# Fitting a helical minibinder to thioredoxin

The surface around the active site of thioredoxin poses a mixed chemical problem. Exposed nonpolar side chains lie among loops with polar backbone groups, so a binder has to cover the former without stranding the latter away from water or a hydrogen-bond partner. The target here was a thioredoxin from Gammaproteobacteria, and the binder was an 84-residue helical miniprotein. Every structure and binding effect described was predicted by computation, not measured.

Target sequence: MNKIIELTEQNFKNKVLQSKNFFLVDFWAPWCNPCKILAPILEEIAEEYSNISIGKVNIEEYSNIAPMYSIRSIPTLLLFYNSEVLATKVGAISKIQLKEFLDEHIKKNIKTS

Starting binder: SPARRADARRIAFLVRVAVQRARDQMAKMKDTPRARRVRRQTLAAIRRFERLEREGKLTLEMAKEFHAQFKELVRQIDEVLAAQ

Here is the predicted structure of the unmutated complex.
């Protein structure tokens, strides 16, 4: 079973905001073809990065979360750390681009330990 | 009320995503008379929605109406795409 967490209005606070890990959140919808391109890339990242939790919000089923974070389009990736949005990426991207995005922001936040 | 404001934000978000869907699907339509008509209708609806949202005049009831309108427009766009 993959490590992608289904995020809902009931579990978002507990899973994402209270997480001790970096948490990558994908906002998506079933009709969104770029979202479908991104989905398998997220699965690969989840297996390669043990220090990142990954979850997906289906904005058709759980429509109250995205407005809280000013999401204007899908797919949008939010990288959470310490209960806050650390970084945002809008649009579908390649696996290489996603790894660069994650590595950049994780490196910046590890050095303060 | 807080519940009505939250609902308005939610519906407005759904409209914005439906607009995104409409724009993305319109870009795939071949240039036919039917496609041009649907494109004109869709762009007019988008301009009206964006103006009302920008001017702060979008009520919850208007947002619900736009949401239904864009769902229908997307259905029409998808019909054009299926026929080509």
């Amino acid at each position: 079973m993959n490590k992608i967490i289904e995020l809902t209005e009931q579990n978002f606070k507990n899973k994402v905001l209270q997480s001790k890990n970096f948490f990558l959140v994908d906002f998506w919808a079933p009709w969104c073809n770029p979202c479908k391109i991104l989905a398998p890339i997220l699965e690969e990242i989840a297996e390669e990065y043990s220090n990142i939790s990954i979850g997906k919000v289906n904005i058709e089923e759980y429509s109250n979360i995205a407005p809280m974070y000013s999401i204007r389009s899908i797919p949008t990736l939010l990288l959470f750390y310490n209960s806050e949005v650390l970084a945002t990426k809008v649009g579908a991207i390649s696996k290489i681009q996603l790894k660069e995005f994650l590595d950049e922001h994780i490196k910046k936040n590890i050095k303060t330990s | 009320s807080p519940a009505r404001r939250a609902d308005a934000r939610r519906i407005a978000f759904l409209v914005r995503v439906a607009v995104q869907r409409a724009r993305d699907q319109m870009a795939k339509m071949k240039d036919t008379p039917r496609a041009r008509r649907v494109r004109r209708q869709t762009l007019a609806a988008i301009r009206r929605f964006e103006r009302l949202e920008r001017e702060g005049k979008l009520t919850l009831e208007m947002a619900k109406e736009f949401h239904a309108q864009f769902k229908e427009l997307v259905r029409q766009i998808d019909e054009v795409l299926a026929a080509q």

The starting binder engaged the target through helix 1. Its Arg10 hydrogen-bonded to target Ser63 and touched Asn64, while its Phe13 rested against target Ile59, Ala66, Pro67 and Ile71. Binder Leu14 met target Ser63, binder Val17 covered target Trp31 and Ile59, and binder Arg21 also lay against Trp31. Binder Gln20 hydrogen-bonded to the backbone of target Ile74. Each variant was built from the best design so far, the baseline, and compared with it.

## Helix 1 from target Ser63 to Trp31

Variant 1 combined R10Y with F13V and ranked far worse. The binder could not be placed on the target with confidence, so there were no new contacts to inspect. Valine may have been too small to cover the patch under binder Phe13, but the effect of losing binder Arg10 could not be separated out. Neither swap was kept.

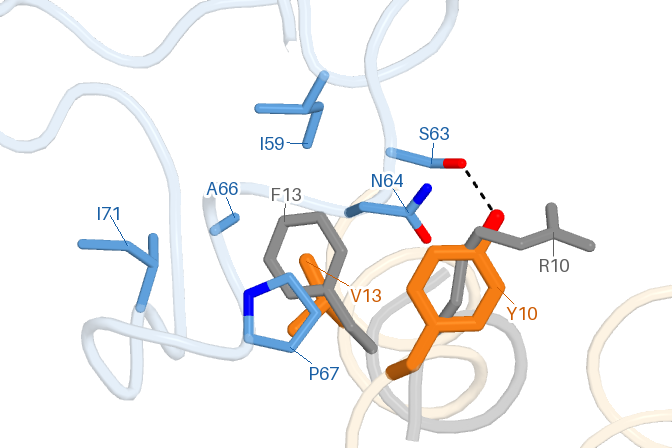
R10Y and F13V, with old side chains in gray, new ones in orange, and target Ile59, Ser63, Asn64, Ala66, Pro67 and Ile71 in blue. Here and below, any dashes link polar atoms that lie close in one sampled model; a bond that most other predictions lack is treated as absent in the text.

Variant 2, F13Y alone, was predicted to boost binding. The tyrosine stayed against target Ala66 and Pro67, left Ile59, and hydrogen-bonded to the backbone of Ile71. A ring tipped with a hydroxyl probably suited this nonpolar patch with its polar edge.

The binder also shifted. Its Leu14 reached target Ile59, its Ala18 met target Trp31, and its His67 hydrogen-bonded to target Glu60. Meanwhile, binder Val17 left Trp31 and binder Gln20 lost its backbone bond, so the predicted gain may have reflected the whole rearrangement. F13Y entered the baseline.

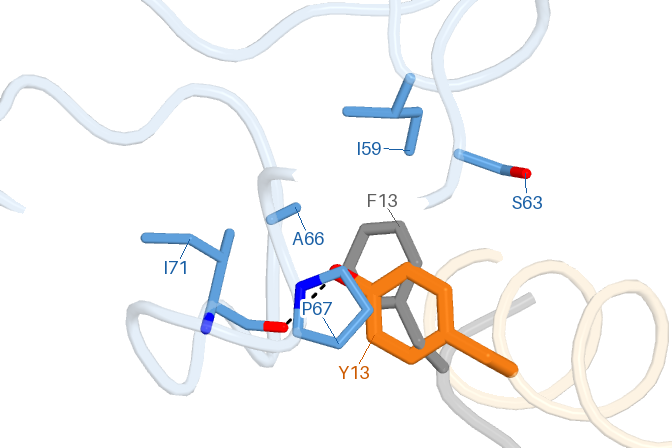
F13Y beside target Ile59, Ser63, Ala66, Pro67 and Ile71.

Variant 3 paired V17I with R21H and gave a large predicted gain. Binder Val17 had touched target Ile59, Ser73 and Ile74; isoleucine kept both nonpolar partners and exchanged Ser73 for Arg72. Binder His21 gave up the hydrogen bond that arginine had made to the target Ile74 backbone, but spread from target Trp31 onto Cys32 and Pro34. Binder Gln25 also reached Pro34. Closer packing against these loops was a plausible cause, though neither swap was tested alone. Both were carried forward.

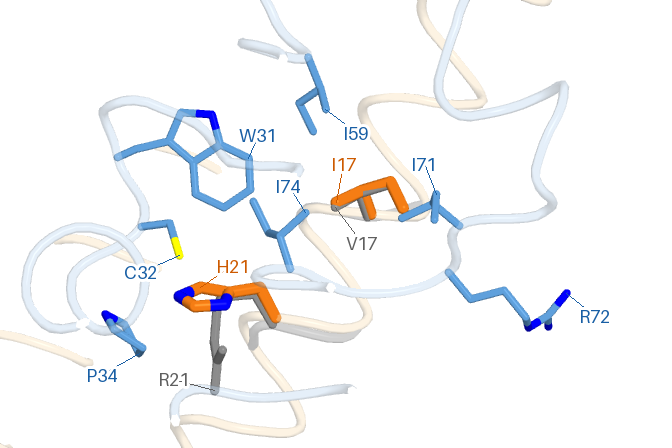
V17I and R21H among target Trp31, Cys32, Pro34, Ile59, Ile71, Arg72 and Ile74.

## Beyond the contact face

Variant 4, R23K in helix 1 with E50R in helix 2, ranked about the same. Neither position held a lasting target contact before or after, which probably explained why even a charge reversal mattered little. The baseline was retained.

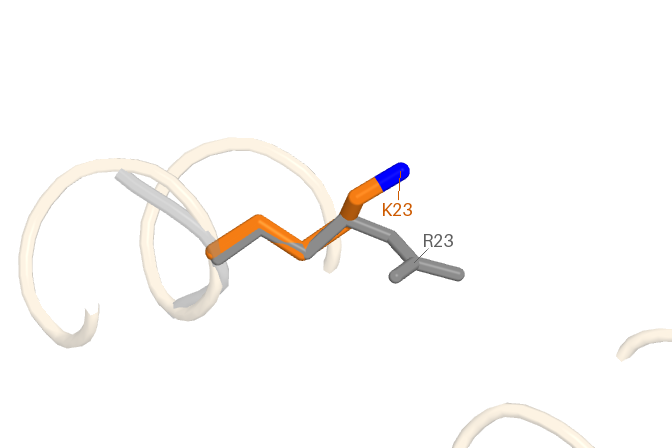
R23K, with no target residue near enough to be drawn.

## Helix 1 near target Glu60 and Ser63

In variant 5, R10M left predicted binding essentially unchanged. Methionine could not keep arginine's hydrogen bond to target Ser63, but it lay along Ser63, Asn64 and Pro67. Either the bond was worth little or the wider packing made up for it. The binder kept Arg10.

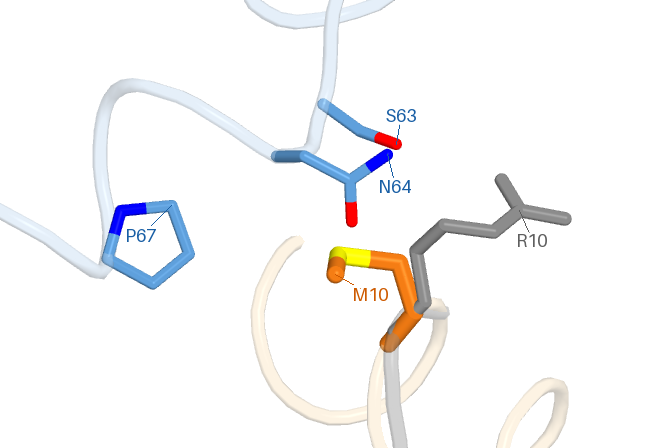
R10M with target Ser63, Asn64 and Pro67.

Variant 6 introduced L14K and ranked level with the baseline. Leucine had covered target Ile59 and Ser63, whereas lysine turned to target Glu60, forming a salt bridge and a backbone hydrogen bond. Binder Ile17 also lost touch with Ile59. The new polar contacts seemed only to offset the lost packing, and the swap was dropped.

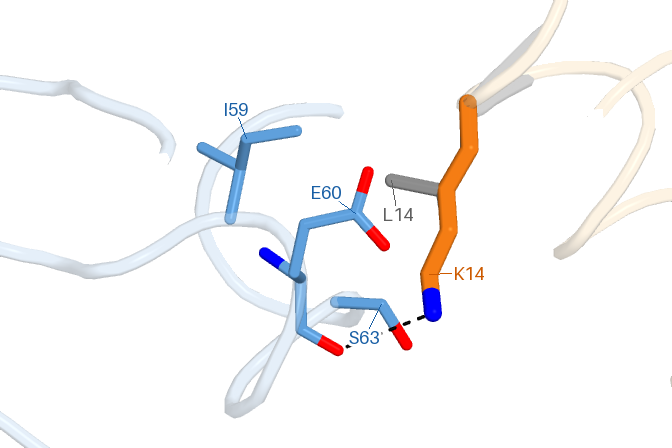
L14K near target Ile59, Glu60 and Ser63.

## Helices 1 and 3 against the target loops

Variant 7, Q20L with V74K, was a far poorer predicted binder. Binder Gln20 had only grazed target Arg72 and Ser73, and leucine grazed Arg72 alone. On helix 3, binder Lys74 replaced valine's faint contact with target Trp31 by packing there and hydrogen-bonding to its backbone. These contacts did not explain the loss, and neither swap could be blamed individually. Both were discarded.

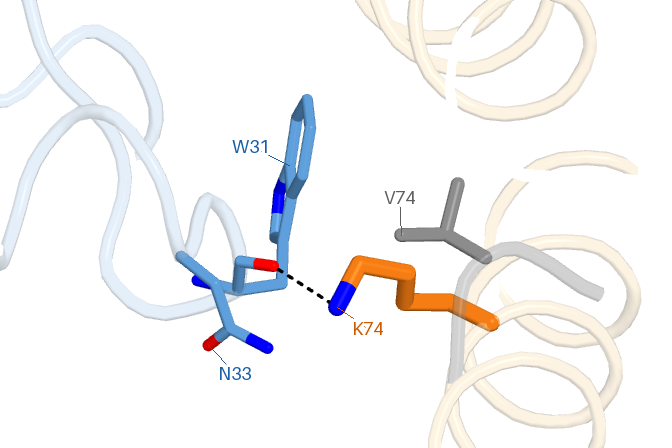
V74K beside target Trp31 and Asn33.

Variant 8 carried K71L, with no appreciable predicted gain or loss. Binder Lys71, on helix 3, had lain against target Trp31 and formed a salt bridge with target Glu60. Leucine preserved only the packing. Salt bridges near solvent often yield little because both charges are already well hydrated, which may have applied here. Lysine stayed.

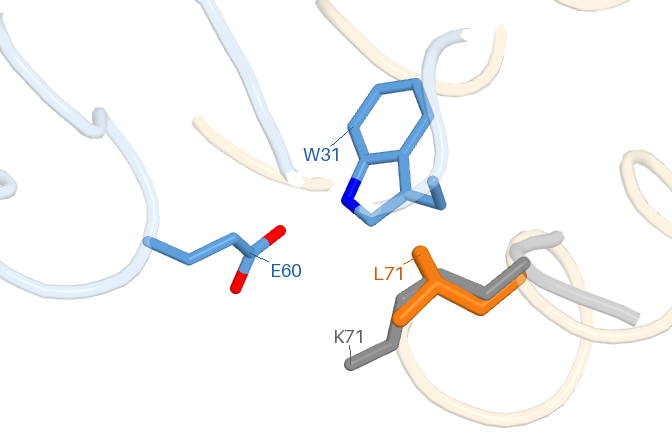
K71L with target Trp31 and Glu60.

With I17L, variant 9 ranked neither better nor worse. Leucine retained target Ile59 and Arg72 but touched target Ile71 in place of Ile74. This nonpolar stretch apparently accepted either branching pattern in a side chain of that size. The baseline kept Ile17.

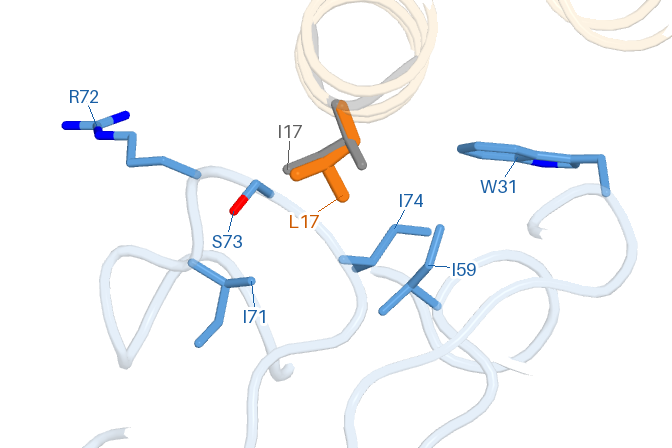
I17L among target Trp31, Ile59, Ile71, Arg72, Ser73 and Ile74.

Variant 10 joined Q20E to H67K and was predicted to diminish binding. Binder Glu20 settled against target Ser73, which glutamine had only brushed, and binder Lys67 turned histidine's hydrogen bond with target Glu60 into a salt bridge. Binder Tyr13 added a hydrogen bond to the target Ala66 backbone. The contacts gave no clear reason for the decline, although partly shielding either new charge from water could have been costly. The pair was rejected.

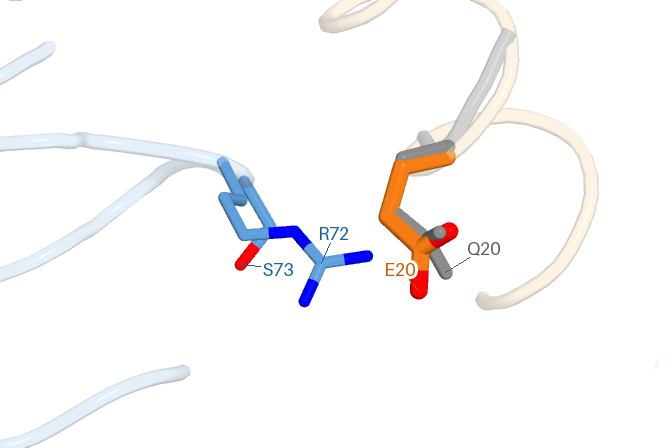
Q20E next to target Arg72 and Ser73.

## Around target Trp31 and Pro34

Variant 11, H21A plus K71R, was about as good a predicted binder as the baseline. Alanine kept target Trp31 but lost histidine's reach to Cys32 and Pro34. Binder Arg71 lay against Trp31 without the salt bridge to target Glu60, and binder Val74 gained contact with the same tryptophan. The histidine ring thus appeared replaceable, unless the helix 3 changes had compensated. Neither swap was adopted.

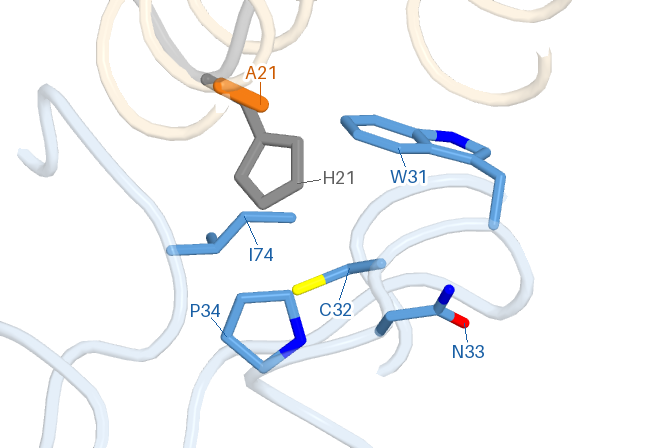
H21A facing target Trp31, Cys32, Asn33, Pro34 and Ile74.

Q25E, in variant 12, made little difference to the ranking. Glutamate touched target Pro34 as the similarly shaped glutamine had, suggesting that charge mattered little at this helix 1 position. Binder Tyr13 again gained a hydrogen bond to the target Ala66 backbone, without evident benefit. The baseline stood.

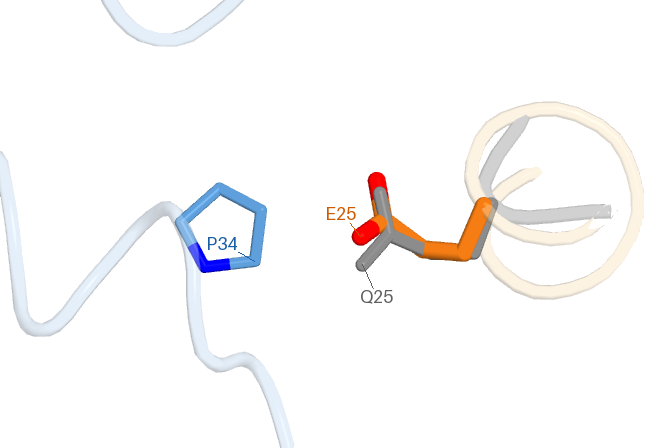
Q25E beside target Pro34.

Variant 13 tested K71I and was neutral for predicted binding. Like leucine before it, the new isoleucine maintained contact with target Trp31 and forfeited the salt bridge to target Glu60. This supported the inference that the bridge was dispensable. The swap was not kept.

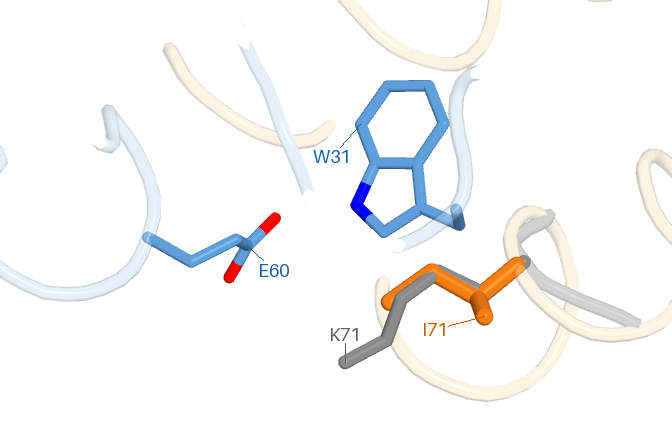
K71I near target Trp31 and Glu60.

Variant 14 brought together A18M and V74I and ranked on a par with the baseline. Binder Met18 touched target Trp31 as alanine had, while binder Ile74 met it more fully than valine. Binder Leu14 moved from target Ser63 to Glu60, binder Ile17 added target Ser73, and binder Lys71 lost its salt bridge. Extra bulk around the tryptophan seemed to fit without a net reward, and both swaps were set aside.

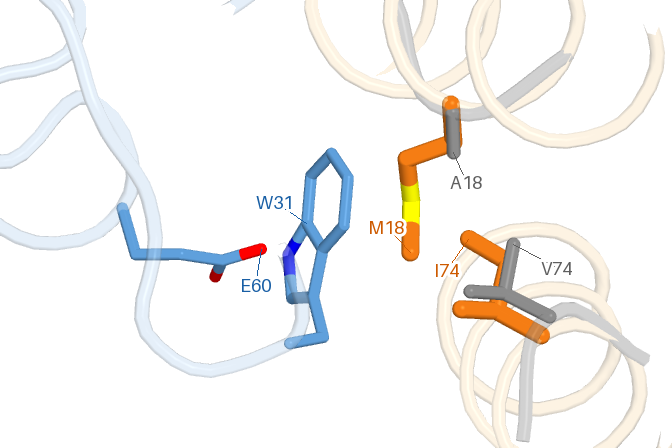
A18M and V74I with target Trp31 and Glu60.

## Helix 1 along target Ile59 to Asn64

For variant 15, L14N with A18I, predicted binding held steady. Asparagine exchanged leucine's packing against target Ile59 and Ser63 for a hydrogen bond to the Ile59 backbone. Binder Ile18 took over alanine's contact with target Trp31. Binder Tyr13 gained packing against target Ile71, and binder Ile17 against target Ser73. The gains and losses may have balanced, and the baseline was unchanged.

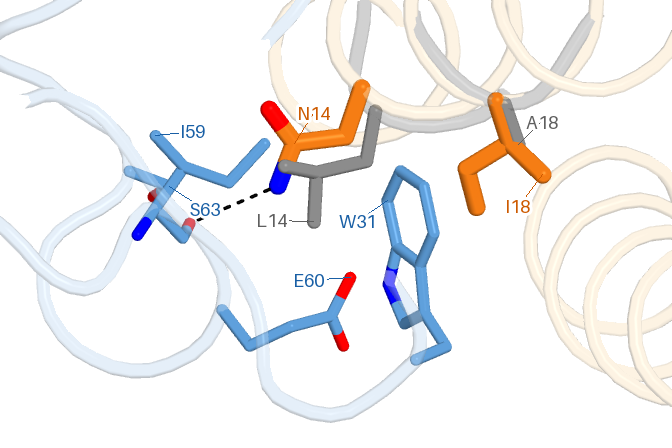
L14N and A18I beside target Trp31, Ile59, Glu60 and Ser63.

Variant 16, R10K, ranked much like the baseline. Lysine lost arginine's hydrogen bond and packing with target Ser63 and only skimmed target Asn64. Together with R10M, this suggested that the Ser63 bond contributed little. Arginine remained.

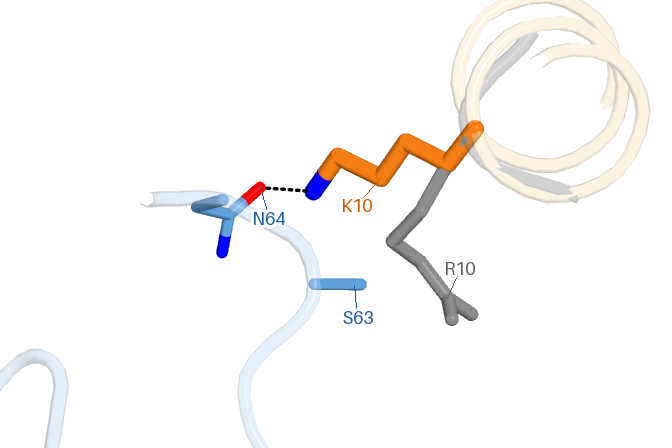
R10K with target Ser63 and Asn64.

## The interface as a whole

The best design was variant 3, which carried F13Y, V17I and R21H. It ranked far better than the start, and its interface was modelled with confidence.

Final binder: SPARRADARRIAYLVRIAVQHARDQMAKMKDTPRARRVRRQTLAAIRRFERLEREGKLTLEMAKEFHAQFKELVRQIDEVLAAQ

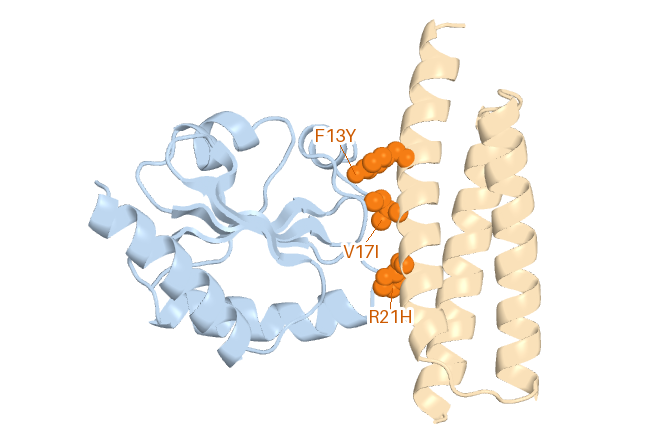
The final complex, with the target in pale blue, the binder in pale orange, and side chains that differ from the start as orange spheres.

The predictions favored an interface carried by binder helix 1. Position 13 did best with tyrosine, which covered target Ala66 and Pro67 while bonding to the Ile71 backbone. Position 17 suited isoleucine or leucine against target Ile59 and the Arg72 loop. Histidine at 21 spanned target Trp31, Cys32 and Pro34, although its benefit was seen only alongside V17I, and alanine was tolerated in a paired swap.

Binder helix 3 lent support, with His67 bonding to target Glu60, Lys71 lying against target Trp31, and Asp78 bonding to target Asn33. Every side chain tried at binder positions 18 and 71 preserved contact with Trp31, and positions 10, 14 and 25 accepted varied chemistry.

The combinations to avoid, by these predictions, were R10Y with F13V, Q20L with V74K, and Q20E with H67K. Binder Gln20 deserved caution despite its slight contact, since both variants that replaced it ranked worse, though its role was never isolated. Added salt bridges to target Glu60 and extra bulk around target Trp31 brought no predicted gain in the variants that carried them.